The antibody covered a patch of the ASCH domain-containing protein made up of a long loop carrying charged and aromatic side chains, a second loop presenting a serine and a lysine, and a neighbouring helical surface. All the structures here, and every gain, loss or tie in binding, were computed rather than measured.

Target sequence: MPKLAISVRQPWAWAIVHAGKSVENRSWKKGNPGLKFRGECCVHASKGMTRAEYEDAADFMATLGVTCPAPGDLQRGGIIGITTVADIVTELDSRWFFGPKGLLLRDTRPVDFIPSVGALGFFEWKPTPAESVEAAPKWLQPQPKADQPQPSFQLQLFGSQND

Starting Fv: VH: EVQLVQSGAEVKKPGSSVKVSCKASGGIFSKDLISWVRQAPGQGLEWMGVILPLFGRLNYAQKFQGRVTITADESTSTAYMELSSLRSEDTAVYYCARMKYGAKGPDSWGQGTLVTVSS VL: NFMLTQPHSVSESPGKTVTISCTRSSGDFNFMNIQWYQQRPGSAPTTVIYEADERPSGVPDRFSGSIDSSSNSASLTISGLKTEDEADYYCQSMKIRLMIYVFGGGTKLTVL

Structure prediction before any mutation:
């Protein structure tokens, strides 16, 4: 396992590992040390996700023909994959790229979930004990297959640049 | 450097339609977010919609959904905004504005097109 | 959807400093999706700040932009006010992934 991780909010972390999202968008300004990083790192799925963030991301993914998992099926607060930061760009012909910076990701693969506390930038991650896992809010809990709430199809852009 | 040149002023009757053009010169058009914004006399800027020709994507402000049509012709580097079923409250200066998709940099604005709707 | 709220007007004397606020009604500001436009009477808007705090070439360094996360607001600051700064100022943000633009209501700056 790589020593460093980068934290990505769901459902964007899922898209990196499972939906072919090969770029991570960042709003890092000049002088941010993350702009110099290249190499292998873990993909950490952030613990926080608001309903609005989920709905906006799911709506956007629908415009790409990507079906976003239900909120309760998204792993959060731990390591979900491994990737390689191959380059950092300011222009890319990808539907996943919004800039202003794009971390180009290669050789991305899933791993079994490892609970871990997130941090800013590229950070040294450590496994956390399972007893520290908090109960999920009701809307994030897994639901029966049929009649699950569907993401909104209204076109609302409500994005964070931290993807 | 991209410059945006819009079509000239128009006087229209209520119930008719207007089509305003916005030609981009000196730059790549297909990777631009071309937005349409209007400003009624003495009022603020009001967003109408946007097109990204590269991916064939567009979106309209809810207020104008059903009355506005935004298109682009990449071969002439020209975007169009058509507003139908005109009313007197549609009297405004109509602007196009360009932001490079994914890039850093300031927007560029067209000079504006006055559309007057009167009987 | 969210709204951007600006004061209707502000005024200040030449040589002084003015700050124009832009407050988002819901959700957090995306720091990189905030623009400020200056519009003089009879003219098209021009960009004075983009990406929250970047100045276009040719815009004087007395124009600056900032974000205050605690109040969910952006600010345009103009120091060393000159009479030519008298204009309307608009903030703008967007939901870039969904291609939705939002403009503030505008602020009339008077230099007295």
């Amino acid at each position: 396992m790589p020593k460093l991780a980068i934290s990505v909010r769901q459902p964007w972390a899922w898209a990196i590992v499972h939906a072919g999202k090969s770029v991570e968008n960042r709003s890092w300004k000049k002088g941010n040390p993350g702009l110099k990083f290249r190499g292998e790192c873990c993909v950490h799925a952030s613990k926080g996700m608001t309903r609005a963030e989920y709905e906006d991301a799911a709506d956007f993914m629908a415009t790409l023909g990507v079906t976003c998992p239900a909120p309760g099926d998204l792993q959060r607060g731990g390591i979900i994959g491994i990737t390689t930061v191959a380059d950092i760009v300011t222009e890319l012909d990808s539907r996943w790229f919004f800039g202003p910076k794009g971390l180009l990701l290669r050789d991305t693969r899933p791993v079994d979930f490892i609970p871990s506390v997130g941090a800013l930038g590229f950070f040294e991650w450590k496994p956390t004990p399972a007893e520290s896992v908090e109960a999920a809010p009701k809307w994030l809990q897994p639901q029966p297959k049929a009649d699950q709430p569907q993401p909104s199809f209204q076109l609302q852009l409500f994005g964070s640049q931290n993807d | 450097e991209v410059q945006l040149v819009q079509s000239g002023a128009e006087v229209k009757k209520p119930g008719s339609s207007v089509k305003v053009s916005c030609k981009a010169s000196g730059g790549i058009f297909s990777k631009d977010l071309i937005s349409w914004v209007r400003q009624a006399p003495g009022q603020g800027l009001e967003w109408m919609g946007v097109i990204l020709p590269l991916f064939g994507r567009l979106n309209y402000a809810q207020k104008f959904q059903g009355r506005v049509t935004i298109t682009a012709d990449e071969s002439t580097s020209t975007a169009y905004m058509e507003l139908s079923s005109l009313r007197s409250e549609d009297t405004a200066v109509y602007y196009c504005a360009r932001m490079k998709y994914g890039a850093k940099g300031p927007d560029s604005w067209g000079q504006g097109t006055l559309v007057t709707v009167s009987s | 959807n969210f709204m951007l709220t600006q004061p209707h007007s502000v005024s200040e004397s030449p040589g002084k400093t003015v700050t124009i606020s832009c407050t988002r009604s819901s959700g957090d500001f995306n720091f990189m999706n905030i623009q400020w436009y200056q519009q003089r009477p009879g003219s098209a808007p021009t960009t004075v700040i983009y990406e929250a705090d970047e100045r276009p070439s040719g815009v004087p360094d007395r124009f600056s932009g900032s974000i205050d996360s605690s109040s969910n607001s952006a600010s345009l600051t103009i120091s060393g006010l000159k009479t030519e700064d008298e204009a309307d100022y608009y903030c703008q943000s967007m939901k870039i992934r969904l291609m939705i633009y939002v403009f503030g209501g505008g602020t009339k700056l008077t230099v007295l």

Numbering runs sequentially along each chain, not by an antibody scheme. At the start, VH lay along the long loop, from target E91 to F98. VL CDR-L1 and CDR-L2 gathered around target K29, while CDR-L3 reached target F98 and the helical residues W12, D56 and F60.

## VL I96F

VL I96, in CDR-L3, rested against target F98. With phenylalanine introduced, the predicted verdict for binding was severe impairment. The variant could not be placed reliably on the target, so there were no new contacts to trust. Probably the ring was too bulky for the space beside target F98.

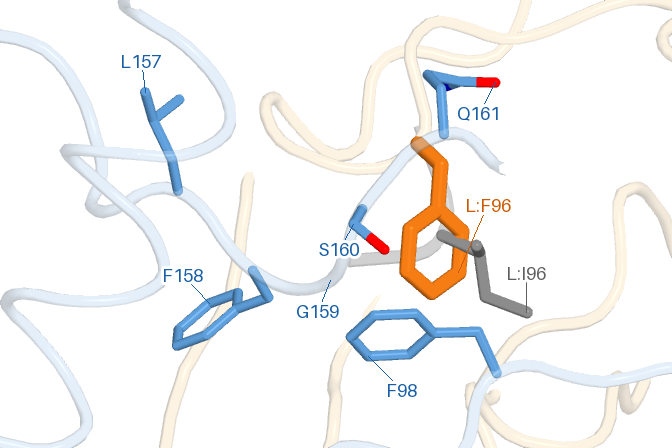
VL I96F with target F98 and L157 to Q161, showing the old side chain in gray, the new one in orange and target residues in blue. Each close-up shows one of several predicted models, with close polar atoms joined by dashes; a bond that most other predictions lack is treated as absent in the text.

## VL R97P

VL R97, also in CDR-L3, lay against target W12, F60 and F98 and formed a salt bridge with target D163. Our model estimated that proline boosted binding greatly, and this variant became the current lead.

Proline kept the aromatic contacts and added target D56. The Fv shifted, and both the bridge to target D163 and that between VH K100 and target E91 disappeared. A compact nonpolar ring plausibly suited this aromatic patch better than a long charged chain, and may also have stiffened the loop.

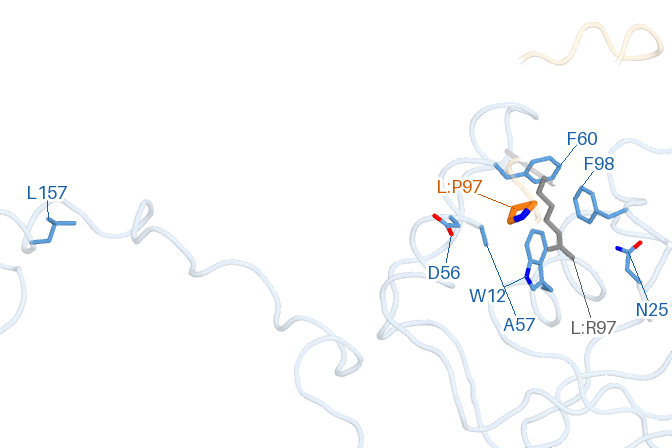
VL R97P among target W12, D56, F60 and F98.

## VL P97G

Glycine replaced the VL proline that sat among target W12, D56, F60 and F98. The variant behaved in the calculation as a badly compromised binder, with no dependable bound arrangement. Glycine removes the packing surface and loosens the backbone together, and either could have been responsible.

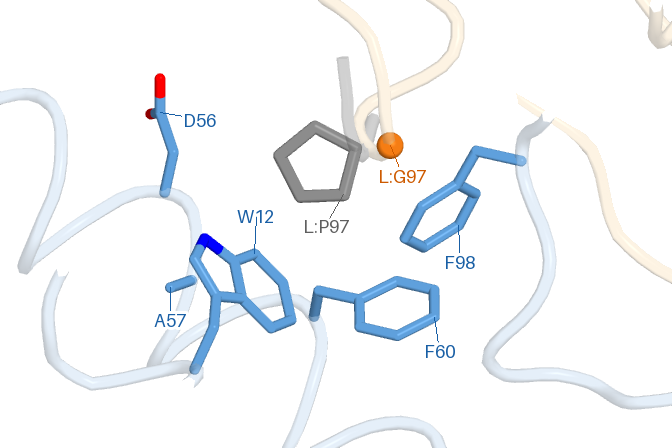
VL P97G, laid onto the earlier pose, with target W12, D56, F60 and F98.

## VH F55Y

VH F55, in CDR-H2, lay across target D93, S94 and R95, with a backbone hydrogen bond to the last. Once tyrosine was put in, the prediction was for much weaker binding than the current lead's. The Fv moved, and the ring retained only its packing against target R95. The added hydroxyl may not have fitted where the plain ring had lain.

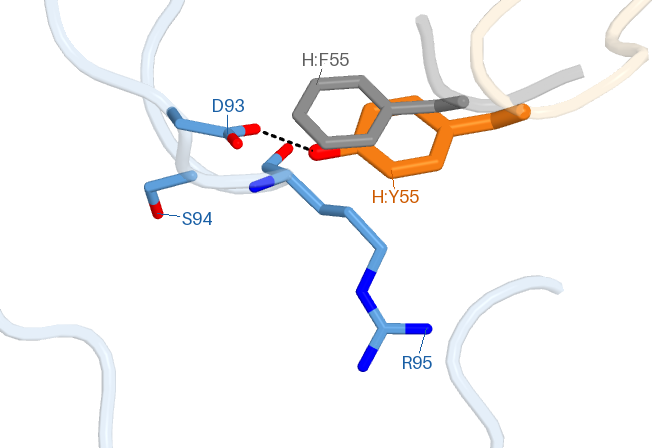
VH F55Y beside target D93, S94 and R95.

## VH G102K

VH G102, in CDR-H3, just grazed target T90 and the stretch from F97 to P100. Lysine here was estimated to diminish binding sharply, and no credible complex emerged. With the target loop so close, there was probably no room for a long side chain.

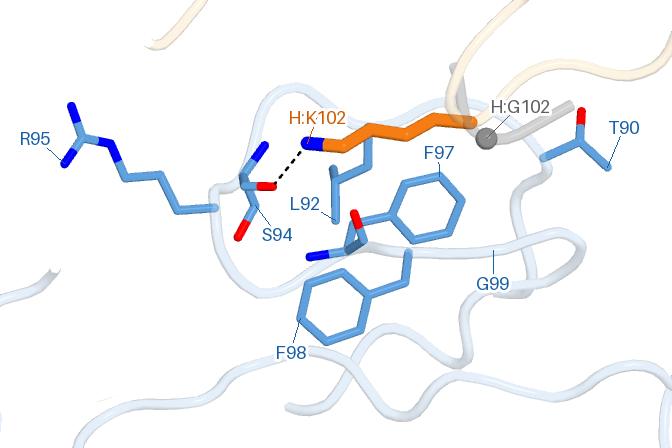
VH G102K with the target loop, including T90, F97, F98 and G99.

## VH L54P

VH L54, in CDR-H2, made only glancing contact with target D93. The proline variant was modelled as a far poorer binder, and its position on the target was uncertain. Since little direct contact was at stake, I suspect that proline distorted the backbone presenting VH F55 next door.

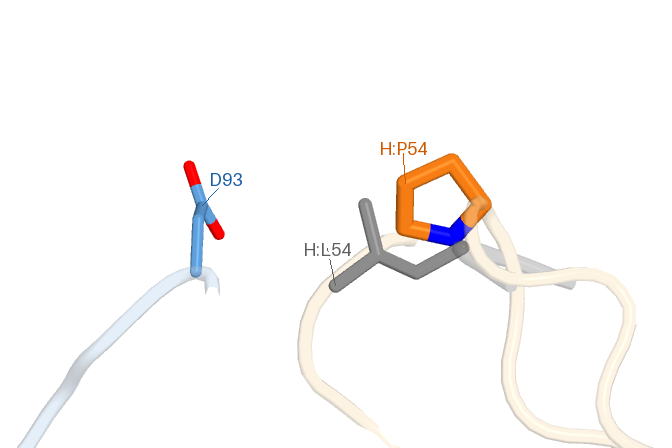
VH L54P near target D93.

## VH F55R

This change replaced the VH phenylalanine spanning target D93 to R95. With arginine in its place, the computed verdict was a large loss of binding. The new side chain packed only against target R95, the Fv shifted, and VL E54 lost its salt bridge to target K29. Charge repulsion may have contributed, but tyrosine had also fared badly, which suggested a preference for a flat, wholly nonpolar ring.

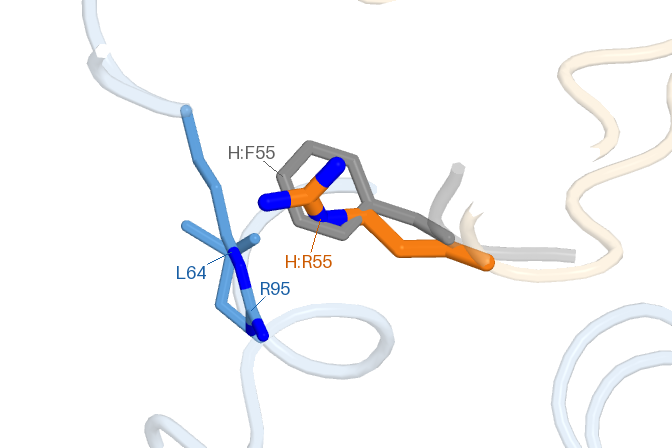
VH F55R with target L64 and R95, the old binder laid onto the new pose.

## VL M32Y

In the current lead, VL M32 of CDR-L1 packed against target K29. Our model estimated that tyrosine strengthened binding, and the change was carried forward alongside VL R97P. As the Fv resettled, tyrosine touched both target S27 and K29. A broad, rigid ring likely offered the lysine's hydrocarbon stem a firmer surface than flexible methionine had.

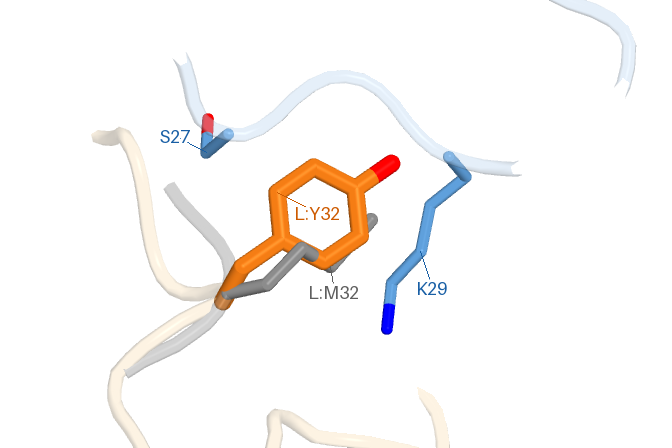
VL M32Y with target S27 and K29, the old binder laid onto the new pose.

## VH K104Y

VH K104, in CDR-H3, leaned on target E91 and formed a salt bridge with it. The tyrosine variant behaved as an improved binder in the prediction and became the current lead, retaining both VL changes.

The ring packed against target S27 and P100 instead. In the shifted complex, VH L54 gained packing with target D93 and VH K100 with target E91, while VL E51 lost a salt bridge to target K29. Spanning the two target loops, with closer packing nearby, apparently outweighed the lost ion pairs.

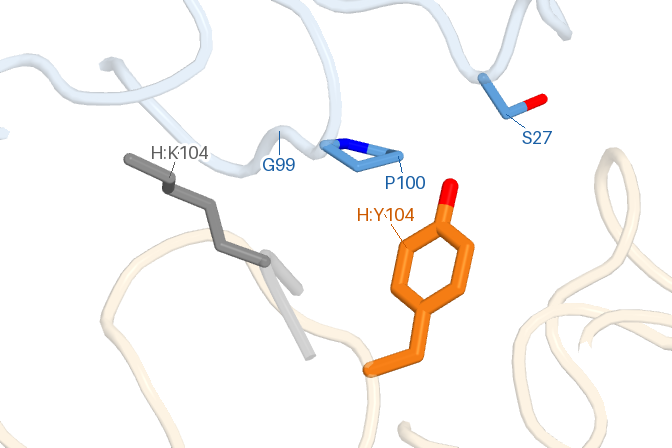
VH K104Y with target S27, G99 and P100, the old binder laid onto the new pose.

## VH L54I

VH L54 now sat against target D93. When isoleucine was introduced, the expected effect on binding was essentially nil, so leucine stayed. Isoleucine made the same contact, while VL L98 traded target F60 for L155. Unlike proline earlier, it presumably left the loop's shape intact.

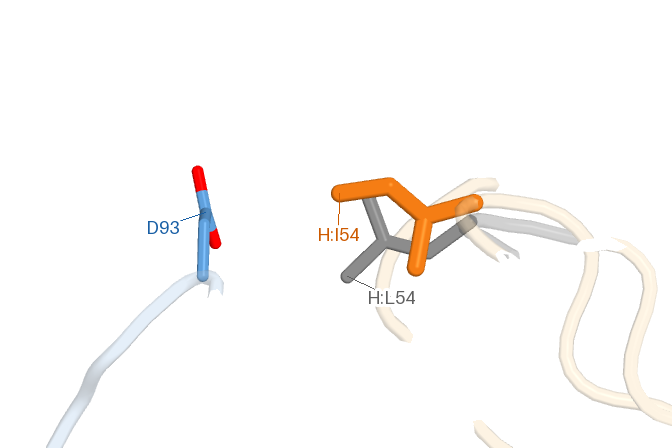
VH L54I next to target D93.

## VH Y104R

VH Y104 lay against target S27 and P100. Arginine was estimated to leave binding about the same, and tyrosine was kept. The arginine hydrogen-bonded to the backbone of target F98 and G99, while VL K95 lost its salt bridge to target D56. These effects may have cancelled out. Reaching this end of the loop, as tyrosine and arginine did and lysine had not, seemed to matter more than charge.

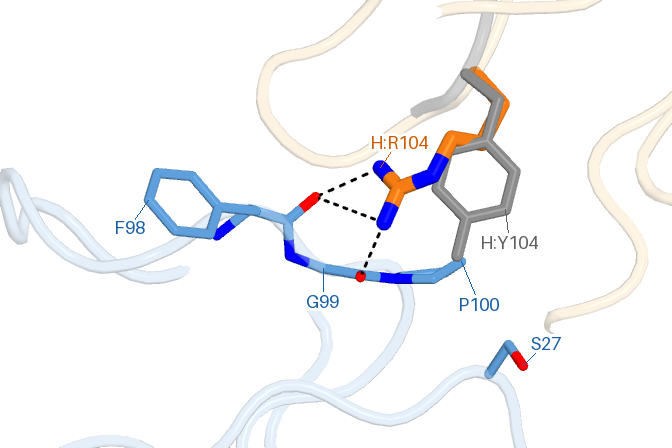
VH Y104R with target S27, F98, G99 and P100.

## VH R57Q

VH R57, in CDR-H2, touched target F60 and hydrogen-bonded to the backbone of target R95. The glutamine variant was modelled as roughly equivalent to the current lead and was not adopted. Glutamine both packed against and hydrogen-bonded to target R95, which perhaps offset giving up target F60 and the contact between VL L98 and target D56.

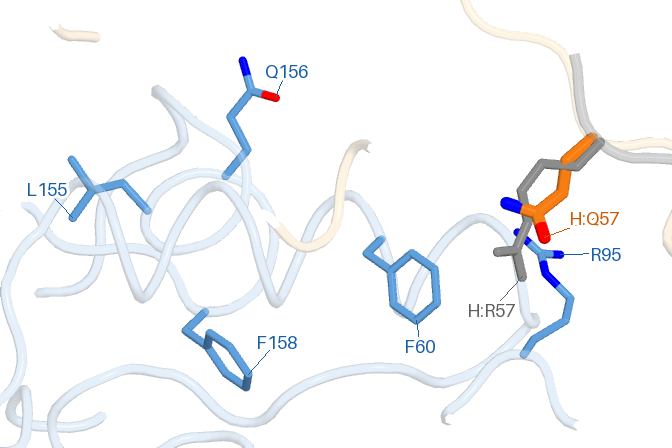
VH R57Q with target F60, R95, L155, Q156 and F158.

## VH I51Y

VH I51, in CDR-H2, had no consistent contact with the target. With tyrosine substituted, the predicted verdict was no real change, and the current lead stood. The Fv moved, but tyrosine found no lasting partner either, as one would expect of a position outside the binding surface.

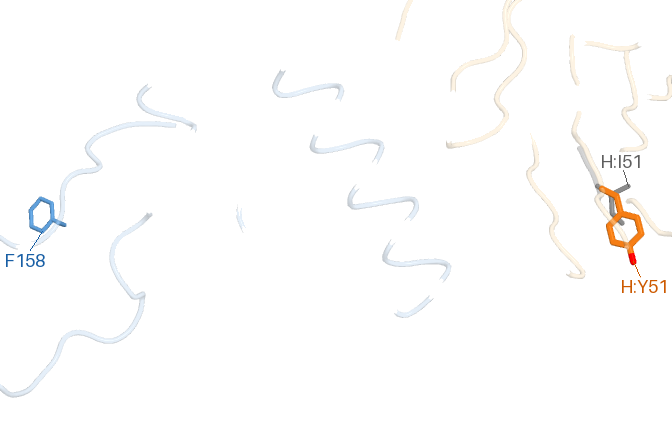
VH I51Y with target F158.

## VL F31Q

VL F31, in CDR-L1, only brushed target S27. Our model estimated that glutamine weakened binding substantially. It made no persistent target contact, and VL L98 came away from target F60. These small differences did not explain so large a drop.

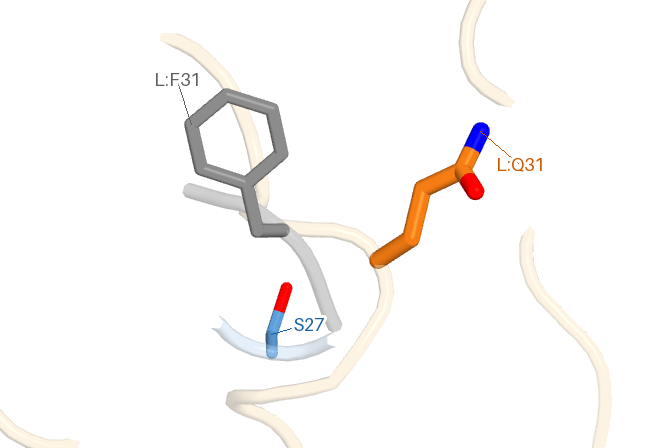
VL F31Q with target S27.

## VL K95L

VL K95, in CDR-L3, formed a salt bridge with target D56. The leucine variant came out as a much weaker predicted binder, without a well-defined docking position. Putting a nonpolar group beside a carboxylate was a plausible cause. The bridge had also vanished in VH Y104R at no net cost, however, so leucine may additionally have disturbed the loop.

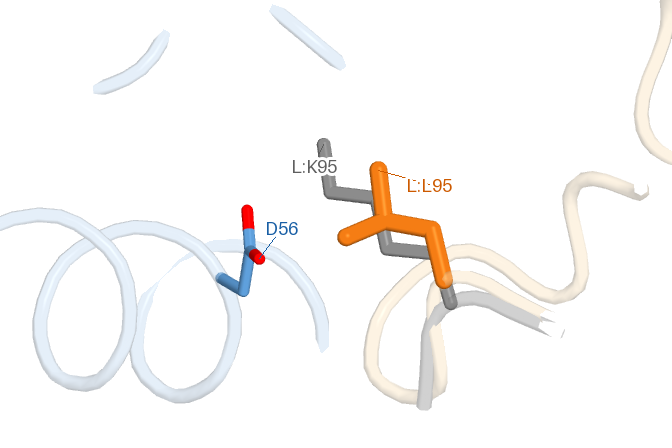
VL K95L, laid onto the earlier pose, with target D56.

## VL F31T

Threonine replaced the VL phenylalanine that skimmed target S27. With this change in place, computed binding was about level with the current lead's, and phenylalanine remained. The new residue made a backbone hydrogen bond to target S27, and VL E51 regained its salt bridge to target K29. An aromatic ring thus seemed dispensable here, perhaps because threonine brought compensating contacts that glutamine had not.

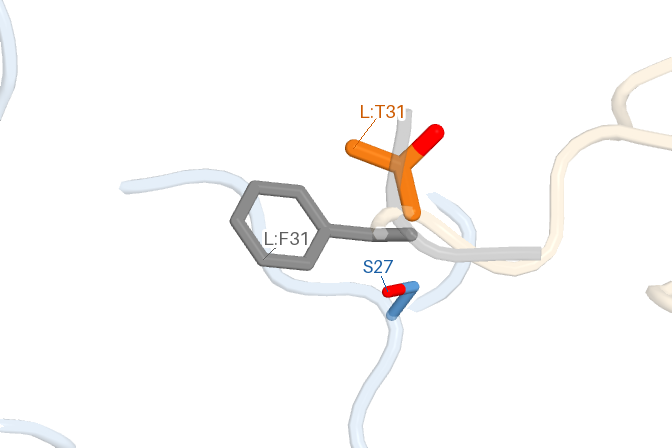
VL F31T beside target S27.

## The best design and what the target wanted

The best design overall combined VL R97P, VL M32Y and VH K104Y, and was predicted to bind far better than the start, with a confidently modelled interface.

Final Fv: VH: EVQLVQSGAEVKKPGSSVKVSCKASGGIFSKDLISWVRQAPGQGLEWMGVILPLFGRLNYAQKFQGRVTITADESTSTAYMELSSLRSEDTAVYYCARMKYGAYGPDSWGQGTLVTVSS VL: NFMLTQPHSVSESPGKTVTISCTRSSGDFNFYNIQWYQQRPGSAPTTVIYEADERPSGVPDRFSGSIDSSSNSASLTISGLKTEDEADYYCQSMKIPLMIYVFGGGTKLTVL

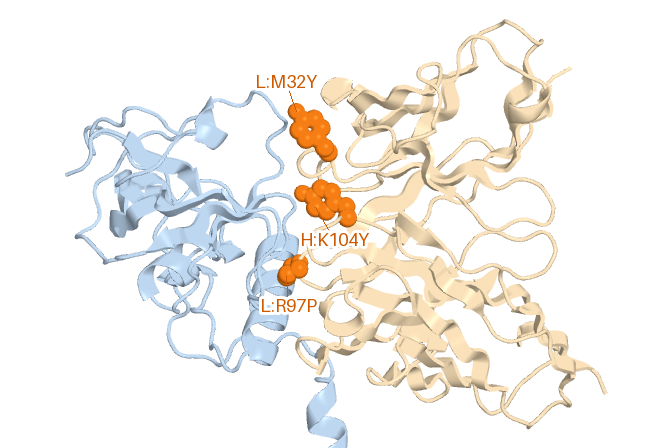
The whole final complex, with the target in pale blue, the binder in pale orange and the side chains that differ from the start as orange spheres.

The predictions favored compact nonpolar side chains in CDR-L3: isoleucine at VL 96 against target F98, and proline at VL 97 among target W12, F60 and F98. Along the target's loops they favored phenylalanine at VH 55 across D93 to R95, tyrosine at VL 32 against K29, and either tyrosine or arginine at VH 104 near F98 to P100. VH Y101 held the long loop's backbone by hydrogen bonds, though it was never varied.

Complementary charges surrounded this packing. Lysine was preferred to leucine at VL 95, opposite target D56. VH K31 and K100 paired with target D93 and E91, and VL D53 and E54 with target K29, although no variant altered those residues.

The predictions left some latitude at VH 51 and 57, and accepted isoleucine at VH 54 and threonine at VL 31. They argued against extra bulk at VL 96 or the glycine at VH 102, glycine at VL 97, proline at VH 54, polar groups at VH 55 and glutamine at VL 31.